User: The target is a phosphopantetheine attachment site from Actinomycetes, possibly one domain of a larger protein.

Target sequence: MSLRDHVIRLVVESSGGAVSLADLDAAGGSLTAVGYGSLAYMRLIDAIENELGVYVDQDADPHALSTVDKLVEFVDG

Starting minibinder: PSEAEVEEAGYQAYLALYDYVKEVLKERFPGISKEEAREILKGVRRAGIKVMEAVLKPHRELERLLNN

Backbone model:
């Protein structure tokens, strides 16, 4: 499974059923466009840190990780 | 206030707390390792998640009762 596929799965799972894979794809990977809630976002960051082994500094610009592509780039980089 | 407004306010409060704890660690515990600091900050996030869940629960319970 690619890193991108892993990130997409975490986005969908952390949404608690609010966002489907189809919704995310239709929005071009934009968390903002699908209406991703703040609680879901906090769960997503926690999941990314625990499953992908990175640290996300939450006092940084909160819009910096607002898309699947940016999340993948952050984890990769 | 709406559920969305409560959620956003809780998120902003969480971000303020996270920043405060990070500054406390820098100022009061300058010898702390990066690993230790990160564990504490992960704990702040998890506490924030629990607070958000608790704050949103009354909105959902009230809505459930009003639908009867």
């Amino acid at each position: 499974m690619s890193l991108r596929d892993h990130v997409i799965r975490l986005v969908v799972e952390s949404s608690g059923g609010a966002v489907s894979l189809a919704d995310l794809d239709a929005a071009g990977g934009s968390l903002t466009a699908v209406g991703y809630g703040s609680l879901a976002y906090m769960r997503l960051i926690d999941a990314i840190e625990n499953e992908l082994g990175v640290y996300v500094d939450q006092d940084a610009d909160p819009h910096a990780l607002s898309t699947v592509d940016k999340l993948v780039e952050f984890v990769d980089g | 206030p709406s559920e969305a407004e409560v959620e956003e306010a809780g998120y902003q409060a969480y971000l303020a707390l996270y920043d405060y704890v990070k500054e406390v660690l820098k100022e009061r515990f300058p010898g702390i390792s990066k690993e230790e600091a990160r564990e504490i900050l992960k704990g702040v996030r998890r506490a924030g998640i629990k607070v958000m869940e608790a704050v949103l629960k009354p909105h959902r319970e009230l809505e459930r009762l009003l639908n009867n």

Where do they meet?

Reply: Two binder helices cover a helical stretch of the target, from Ser38 to Asn50, and a loop including Tyr55 to Asp59. All structures and binding changes here are computational predictions, with no laboratory measurement. Each round alters the binder and is compared with the reference, the best design so far.

User: What does E7T do? Binder Glu7 lies against target Gly37 and Ser38, hydrogen-bonding to the backbone of Ser38 and Leu39.

Reply: Computed binding goes down. Thr7 only grazes Ser38 and Leu39. A carboxylate suits the exposed backbone NH groups at the start of a helix, and threonine probably cannot replace it.

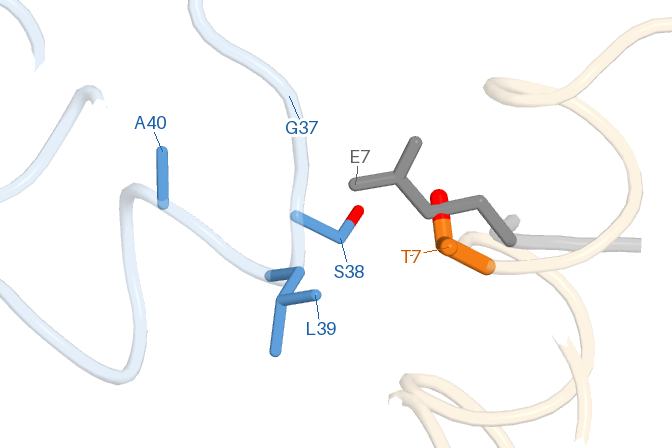
E7T near target Gly37, Ser38 and Leu39, with old side chain gray, new orange and target residues blue. Throughout, dashed lines are the polar contacts of just the one model drawn; the description keeps to bonds found in a majority of the models.

User: And E7D+Y14F? Binder Tyr14 touches target Met42 and hydrogen-bonds to Gln58.

Reply: The modelled interface improves, making this the reference. Asp7 keeps the backbone bonds and adds one to target Ser38. Phe14 retains the packing, while binder Tyr11 now bonds to Gln58. The shorter carboxylate may fit better, but either substitution could be responsible.

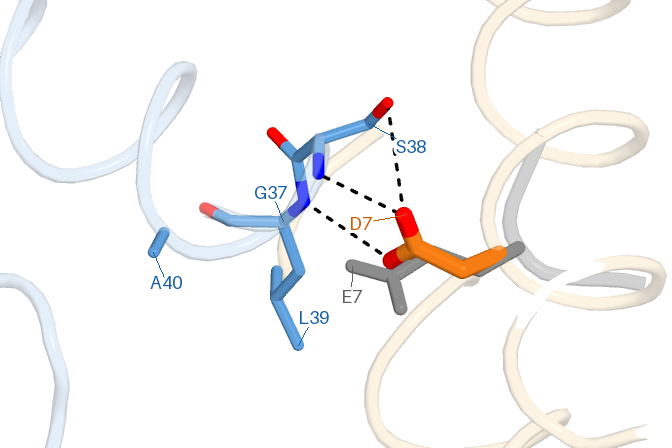
E7D beside target Gly37, Ser38 and Leu39.

User: What about Y11K+L15P? Binder Tyr11 also rests against target Ser38 and Met42, and Leu15 against Gln58.

Reply: The pair is predicted to be severely damaging, and the model finds no reliable placement for the binder. Proline may disrupt the first helix, while lysine removes an aromatic contact.

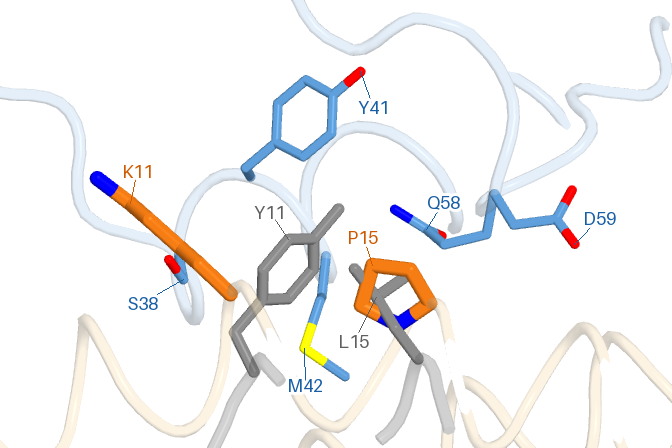
Y11K+L15P overlaid on the earlier pose, near target Ser38, Met42 and Gln58.

User: How does F29A+E63R fare? Neither binder residue consistently touches the target.

Reply: It is predicted to be neutral, so the reference stays. Both replacements also lie away from the interface, which probably explains it.

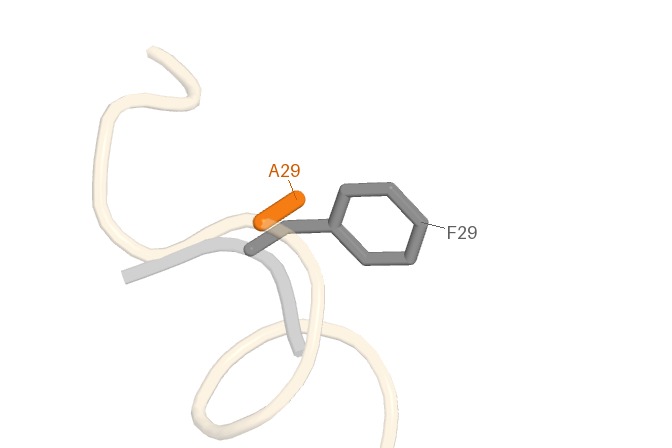
F29A, with no target residue near enough to draw.

User: And K22R+R45Y? Binder Lys22 forms salt bridges with target Asp57 and Asp59. Binder Arg45 pairs with Glu49, bonds to Val56 and Gln58, and touches Met42, Ile45 and Asp46.

Reply: This variant is predicted to bind more weakly. Arg22 keeps both bridges. Tyr45 bonds to the target's Met42 backbone but gives up the Glu49 bridge and the earlier hydrogen bonds. Losing that charge is the likelier cause, though it is not isolated.

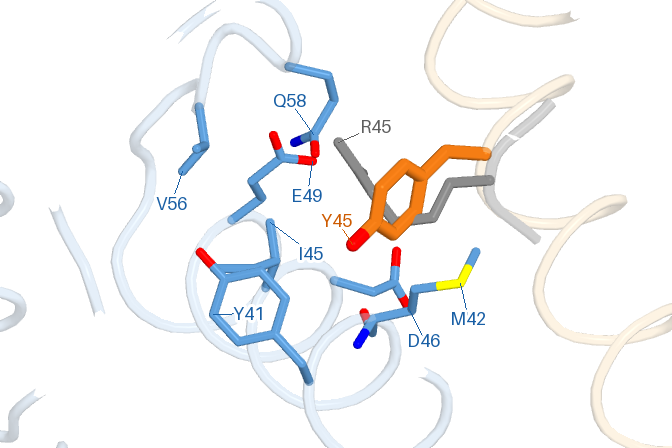
R45Y among target Met42, Ile45, Asp46, Glu49, Val56 and Gln58.

User: What about K22M+L41I+K42R? Besides Lys22's bridges, binder Leu41 brushes target Tyr55, and binder Lys42 bonds to Asn50.

Reply: Computed binding falls sharply. Ile41 still brushes Tyr55 and Arg42 pairs with target Glu49, but Met22 makes no lasting contact, and binder Tyr18 loses its hydrogen bonds to the loop. That acidic loop plausibly needs a positive partner.

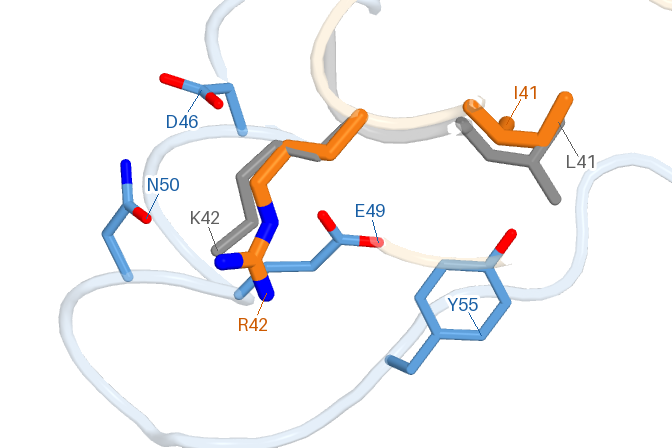
K42R and L41I near target Glu49, Asn50 and Tyr55.

User: What does R38Y do? Binder Arg38 leans against target Tyr55.

Reply: It is predicted to be tolerated, without displacing the reference. Tyr38 touches both Tyr55 and Asp57, so a ring can apparently stand in for arginine.

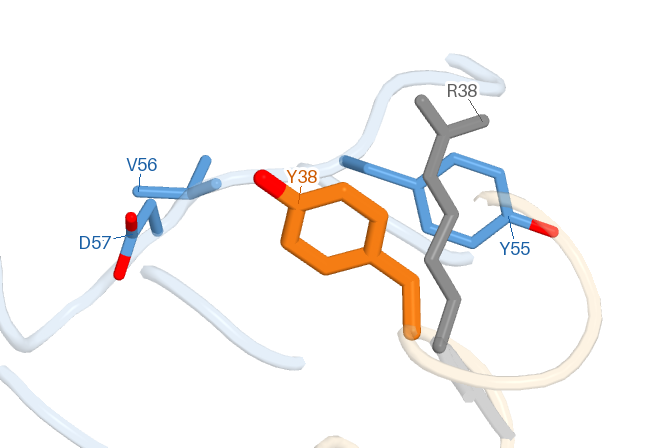
R38Y beside target Tyr55, Val56 and Asp57.

User: And R38K, at the same Tyr55 contact?

Reply: The modelled interface deteriorates. Lys38 still touches Tyr55, so the contacts don't explain it. Perhaps the flat groups of arginine and tyrosine suit that ring better.

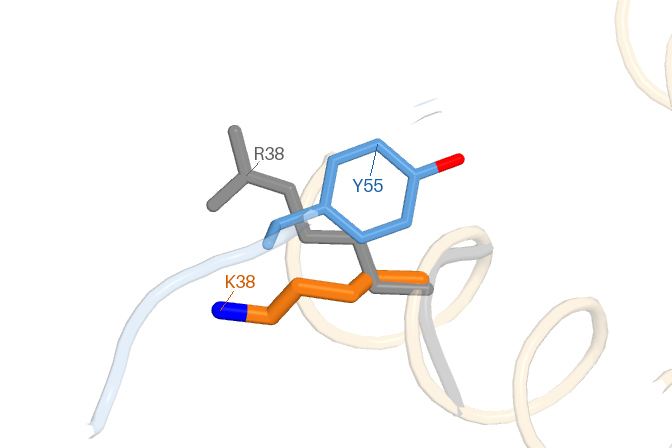
R38K beside target Tyr55.

User: What about F14Q? Binder Phe14 sits against target Met42 and Gln58.

Reply: The prediction is much weaker binding. Gln14 touches Met42 and bonds to Gln58, but binder Tyr11 and Arg45 lose their own bonds to Gln58. A polar amide seems a poor replacement for a ring beside methionine.

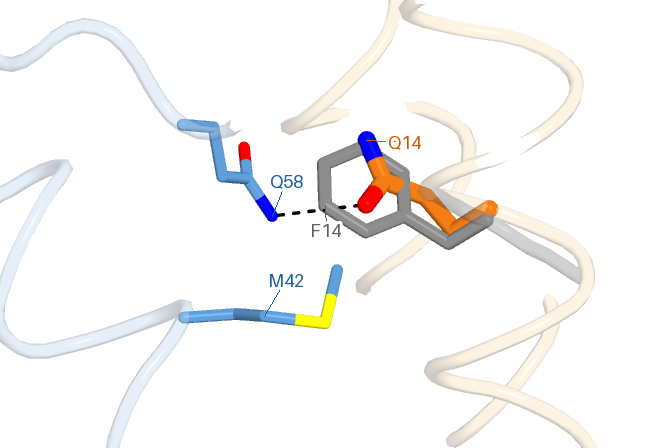
F14Q between target Met42 and Gln58.

User: How about Y18N+L41M+E53M? Binder Tyr18 bonds to target Tyr55 and the Gln58 backbone, and touches Asp59. Leu41 grazes Tyr55, while binder Glu53 touches Leu39 and pairs with Arg43.

Reply: Together they are predicted to be strongly deleterious. Asn18 hardly reaches the loop, Met41 still grazes Tyr55, and Met53 keeps Leu39 but loses the salt bridge. Lost loop coverage and lost charge could both matter.

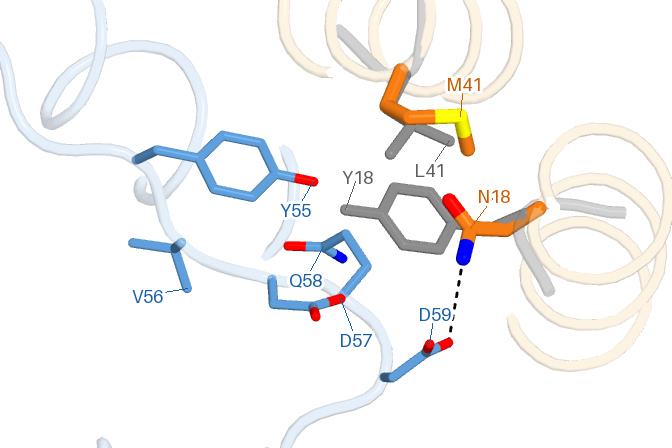
Y18N and L41M near target Tyr55, Gln58 and Asp59.

User: And F14I, again where Phe14 meets target Met42 and Gln58?

Reply: Computed binding drops steeply. Ile14 reaches Met42 but not Gln58. Hydrophobicity alone appears insufficient, and an aromatic ring probably fills this space best.

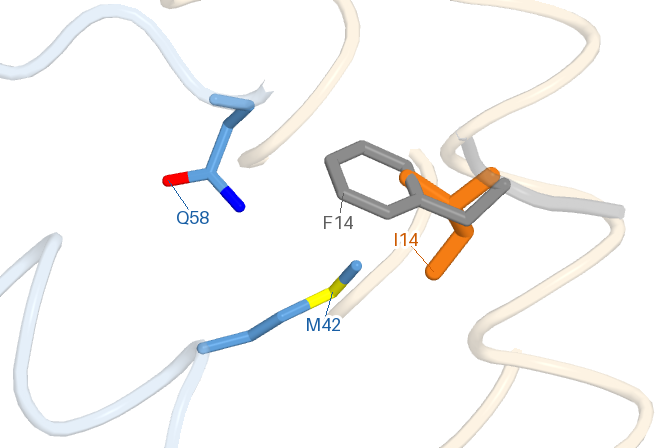
F14I near target Met42 and Gln58.

User: What does Y11W+K22E do? Tyr11 contacts target Ser38, Met42 and Gln58, and Lys22 pairs with Asp57 and Asp59.

Reply: The modelled interface deteriorates. Trp11 extends to target Tyr41 and Pro62 but drops the Gln58 bond. Glu22 replaces the salt bridges with a negative charge near Asp57, so repulsion is a likely contributor.

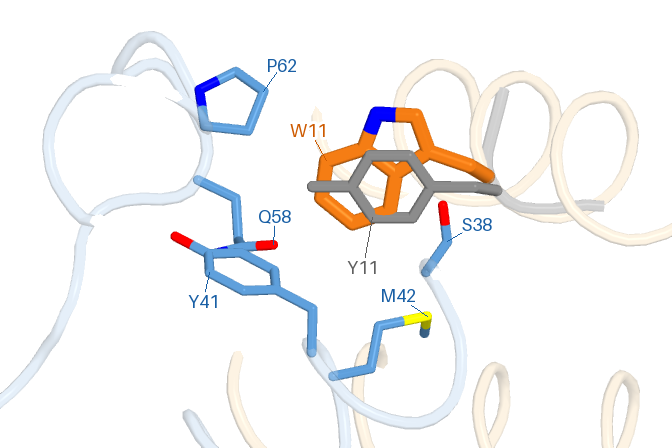
Y11W among target Ser38, Tyr41, Met42, Gln58 and Pro62.

User: And E36R+G48A+E63R? Of these binder residues, only Gly48 meets the target, lightly at Met42.

Reply: This design is predicted to bind more tightly and becomes the reference. Ala48 still just brushes Met42, and neither arginine makes a steady contact. Alanine may stabilize the helix, or added positive charge may suit the acidic target, but the contacts don't settle it.

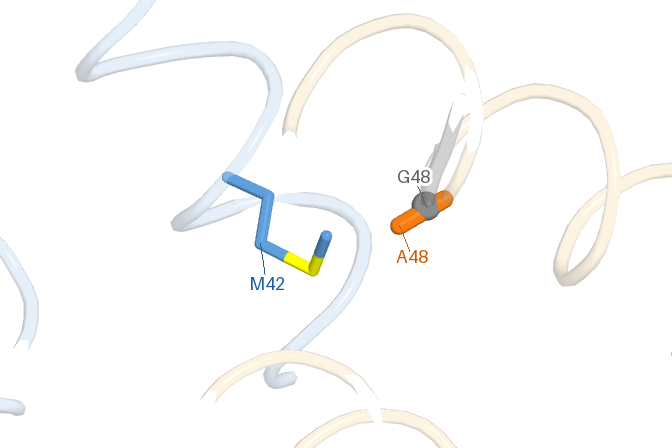
G48A near target Met42.

User: What about H59F? Binder His59 has no lasting target contact.

Reply: It is predicted to be beneficial and is carried forward. Phe59 stays clear of the target too, so any effect is presumably indirect, perhaps through the binder's own packing.

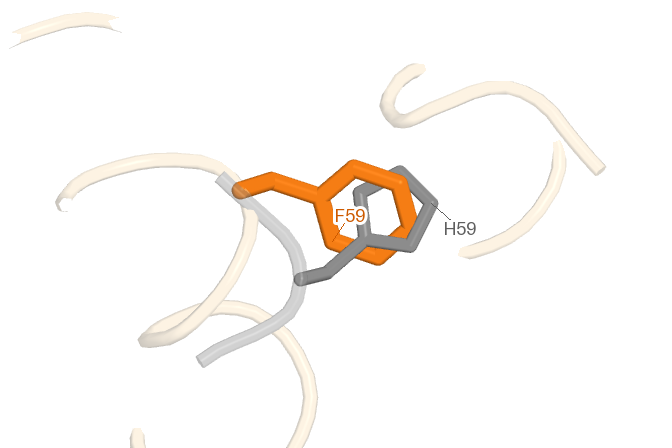
H59F, with the old binder overlaid on the new pose and no target residue close enough to draw.

User: How does Y11F+L15K+D19L fare? Tyr11 touches target Ser38 and Met42, Leu15 touches Gln58, and binder Asp19 sits near the like-charged Asp59.

Reply: Computed binding holds about level, and the reference stands. Phe11 adds target Tyr41, Lys15 loses contact, and Leu19 grazes Asp59. Relieved repulsion might offset lost packing, or each change may matter little.

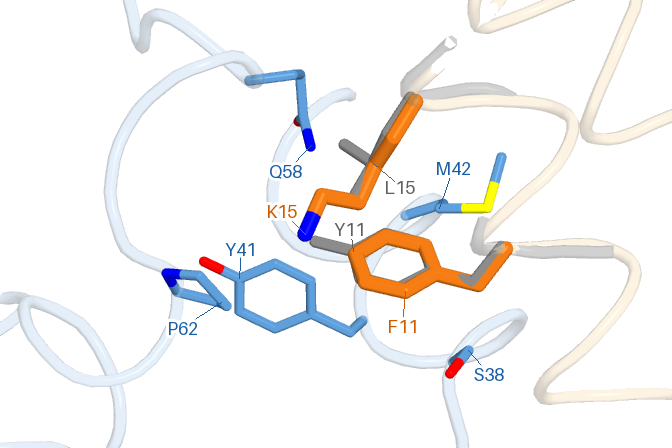
Y11F and L15K near target Ser38, Tyr41, Met42 and Gln58.

User: And L15H+K42H? Leu15 rests against target Gln58, and Lys42 bonds to Asn50.

Reply: Computed binding goes down substantially. His15 bonds to the Gln58 backbone and touches Asp59, while His42 bonds to target Glu49 instead. Removing a positive charge beside an acidic patch may hurt, but the contacts give no clear explanation.

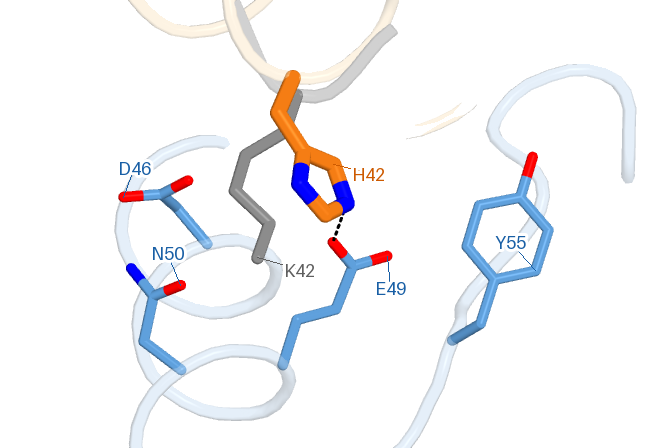
K42H near target Asp46, Glu49, Asn50 and Tyr55.

User: What does I49A do? Binder Ile49 nestles among target Leu39, Met42 and Arg43.

Reply: It is predicted to be deleterious. Ala49 only skims Leu39 and Met42, probably leaving this hydrophobic patch underfilled.

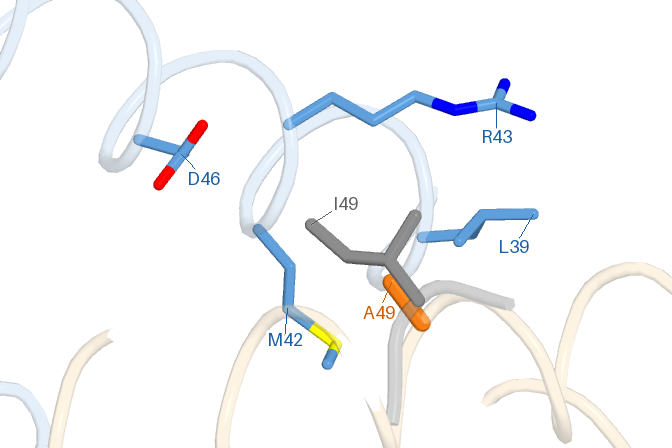
I49A near target Leu39, Met42 and Arg43.

User: And F14Y+Y18L+K22R? Phe14 touches target Met42 and Gln58, Tyr18 bonds to Tyr55, Val56 and Gln58, and Lys22 bridges to Asp57 and Asp59.

Reply: The set is predicted to be neutral, leaving the reference unchanged. Tyr14 keeps Met42, Leu18 lies against Gln58, and Arg22 preserves both bridges. Tyr18's hydrogen bonds appear dispensable in this combination, perhaps because leucine still covers the loop.

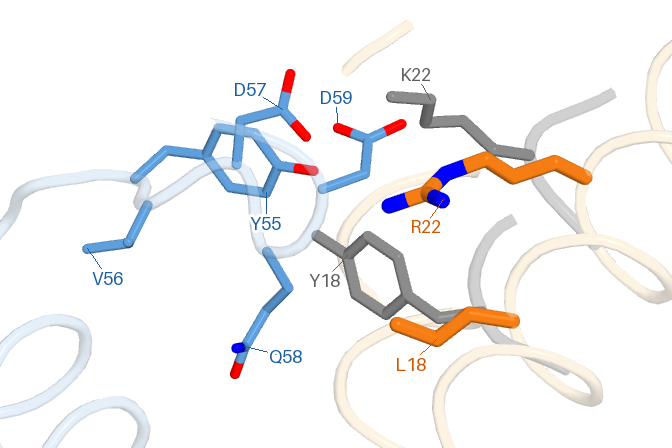
Y18L and K22R along the target loop from Tyr55 to Asp59.

User: Which design comes out best overall?

Reply: The one carrying E7D+Y14F+E36R+G48A+H59F+E63R. It is predicted to bind far more tightly than the start, with a confidently modelled interface.

Final sequence: PSEAEVDEAGYQAFLALYDYVKEVLKERFPGISKERAREILKGVRRAAIKVMEAVLKPFRELRRLLNN

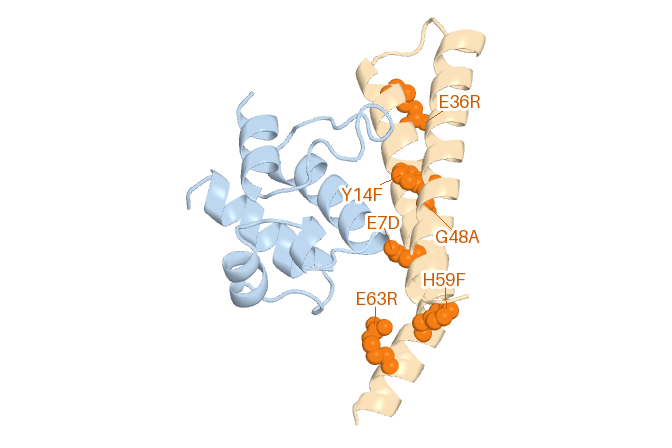
The final complex, with target pale blue, binder pale orange and side chains changed from the start as orange spheres.

User: What does this target want from a binder?

Reply: The predictions favor a carboxylate at binder position 7 for the target's Ser38 and Leu39 backbone, an aromatic ring at 14 against Met42, and a bulky hydrophobic side chain at 49 between Leu39 and Met42. Arginine or tyrosine suits position 38, beside target Tyr55. Away from the interface, they favor phenylalanine at 59, and the Arg36, Ala48 and Arg63 combination.

Evidence from grouped substitutions is less certain. It favors positive charges at binder 22, 42 and 45, facing the target's acidic residues, along with a ring at 11, tyrosine or leucine at 18, and glutamate at 53 opposite target Arg43.

The predictions argue against threonine at 7, glutamine or isoleucine at 14, lysine at 38 and alanine at 49, and more tentatively against proline within the first helix or a neutral or acidic residue at 22.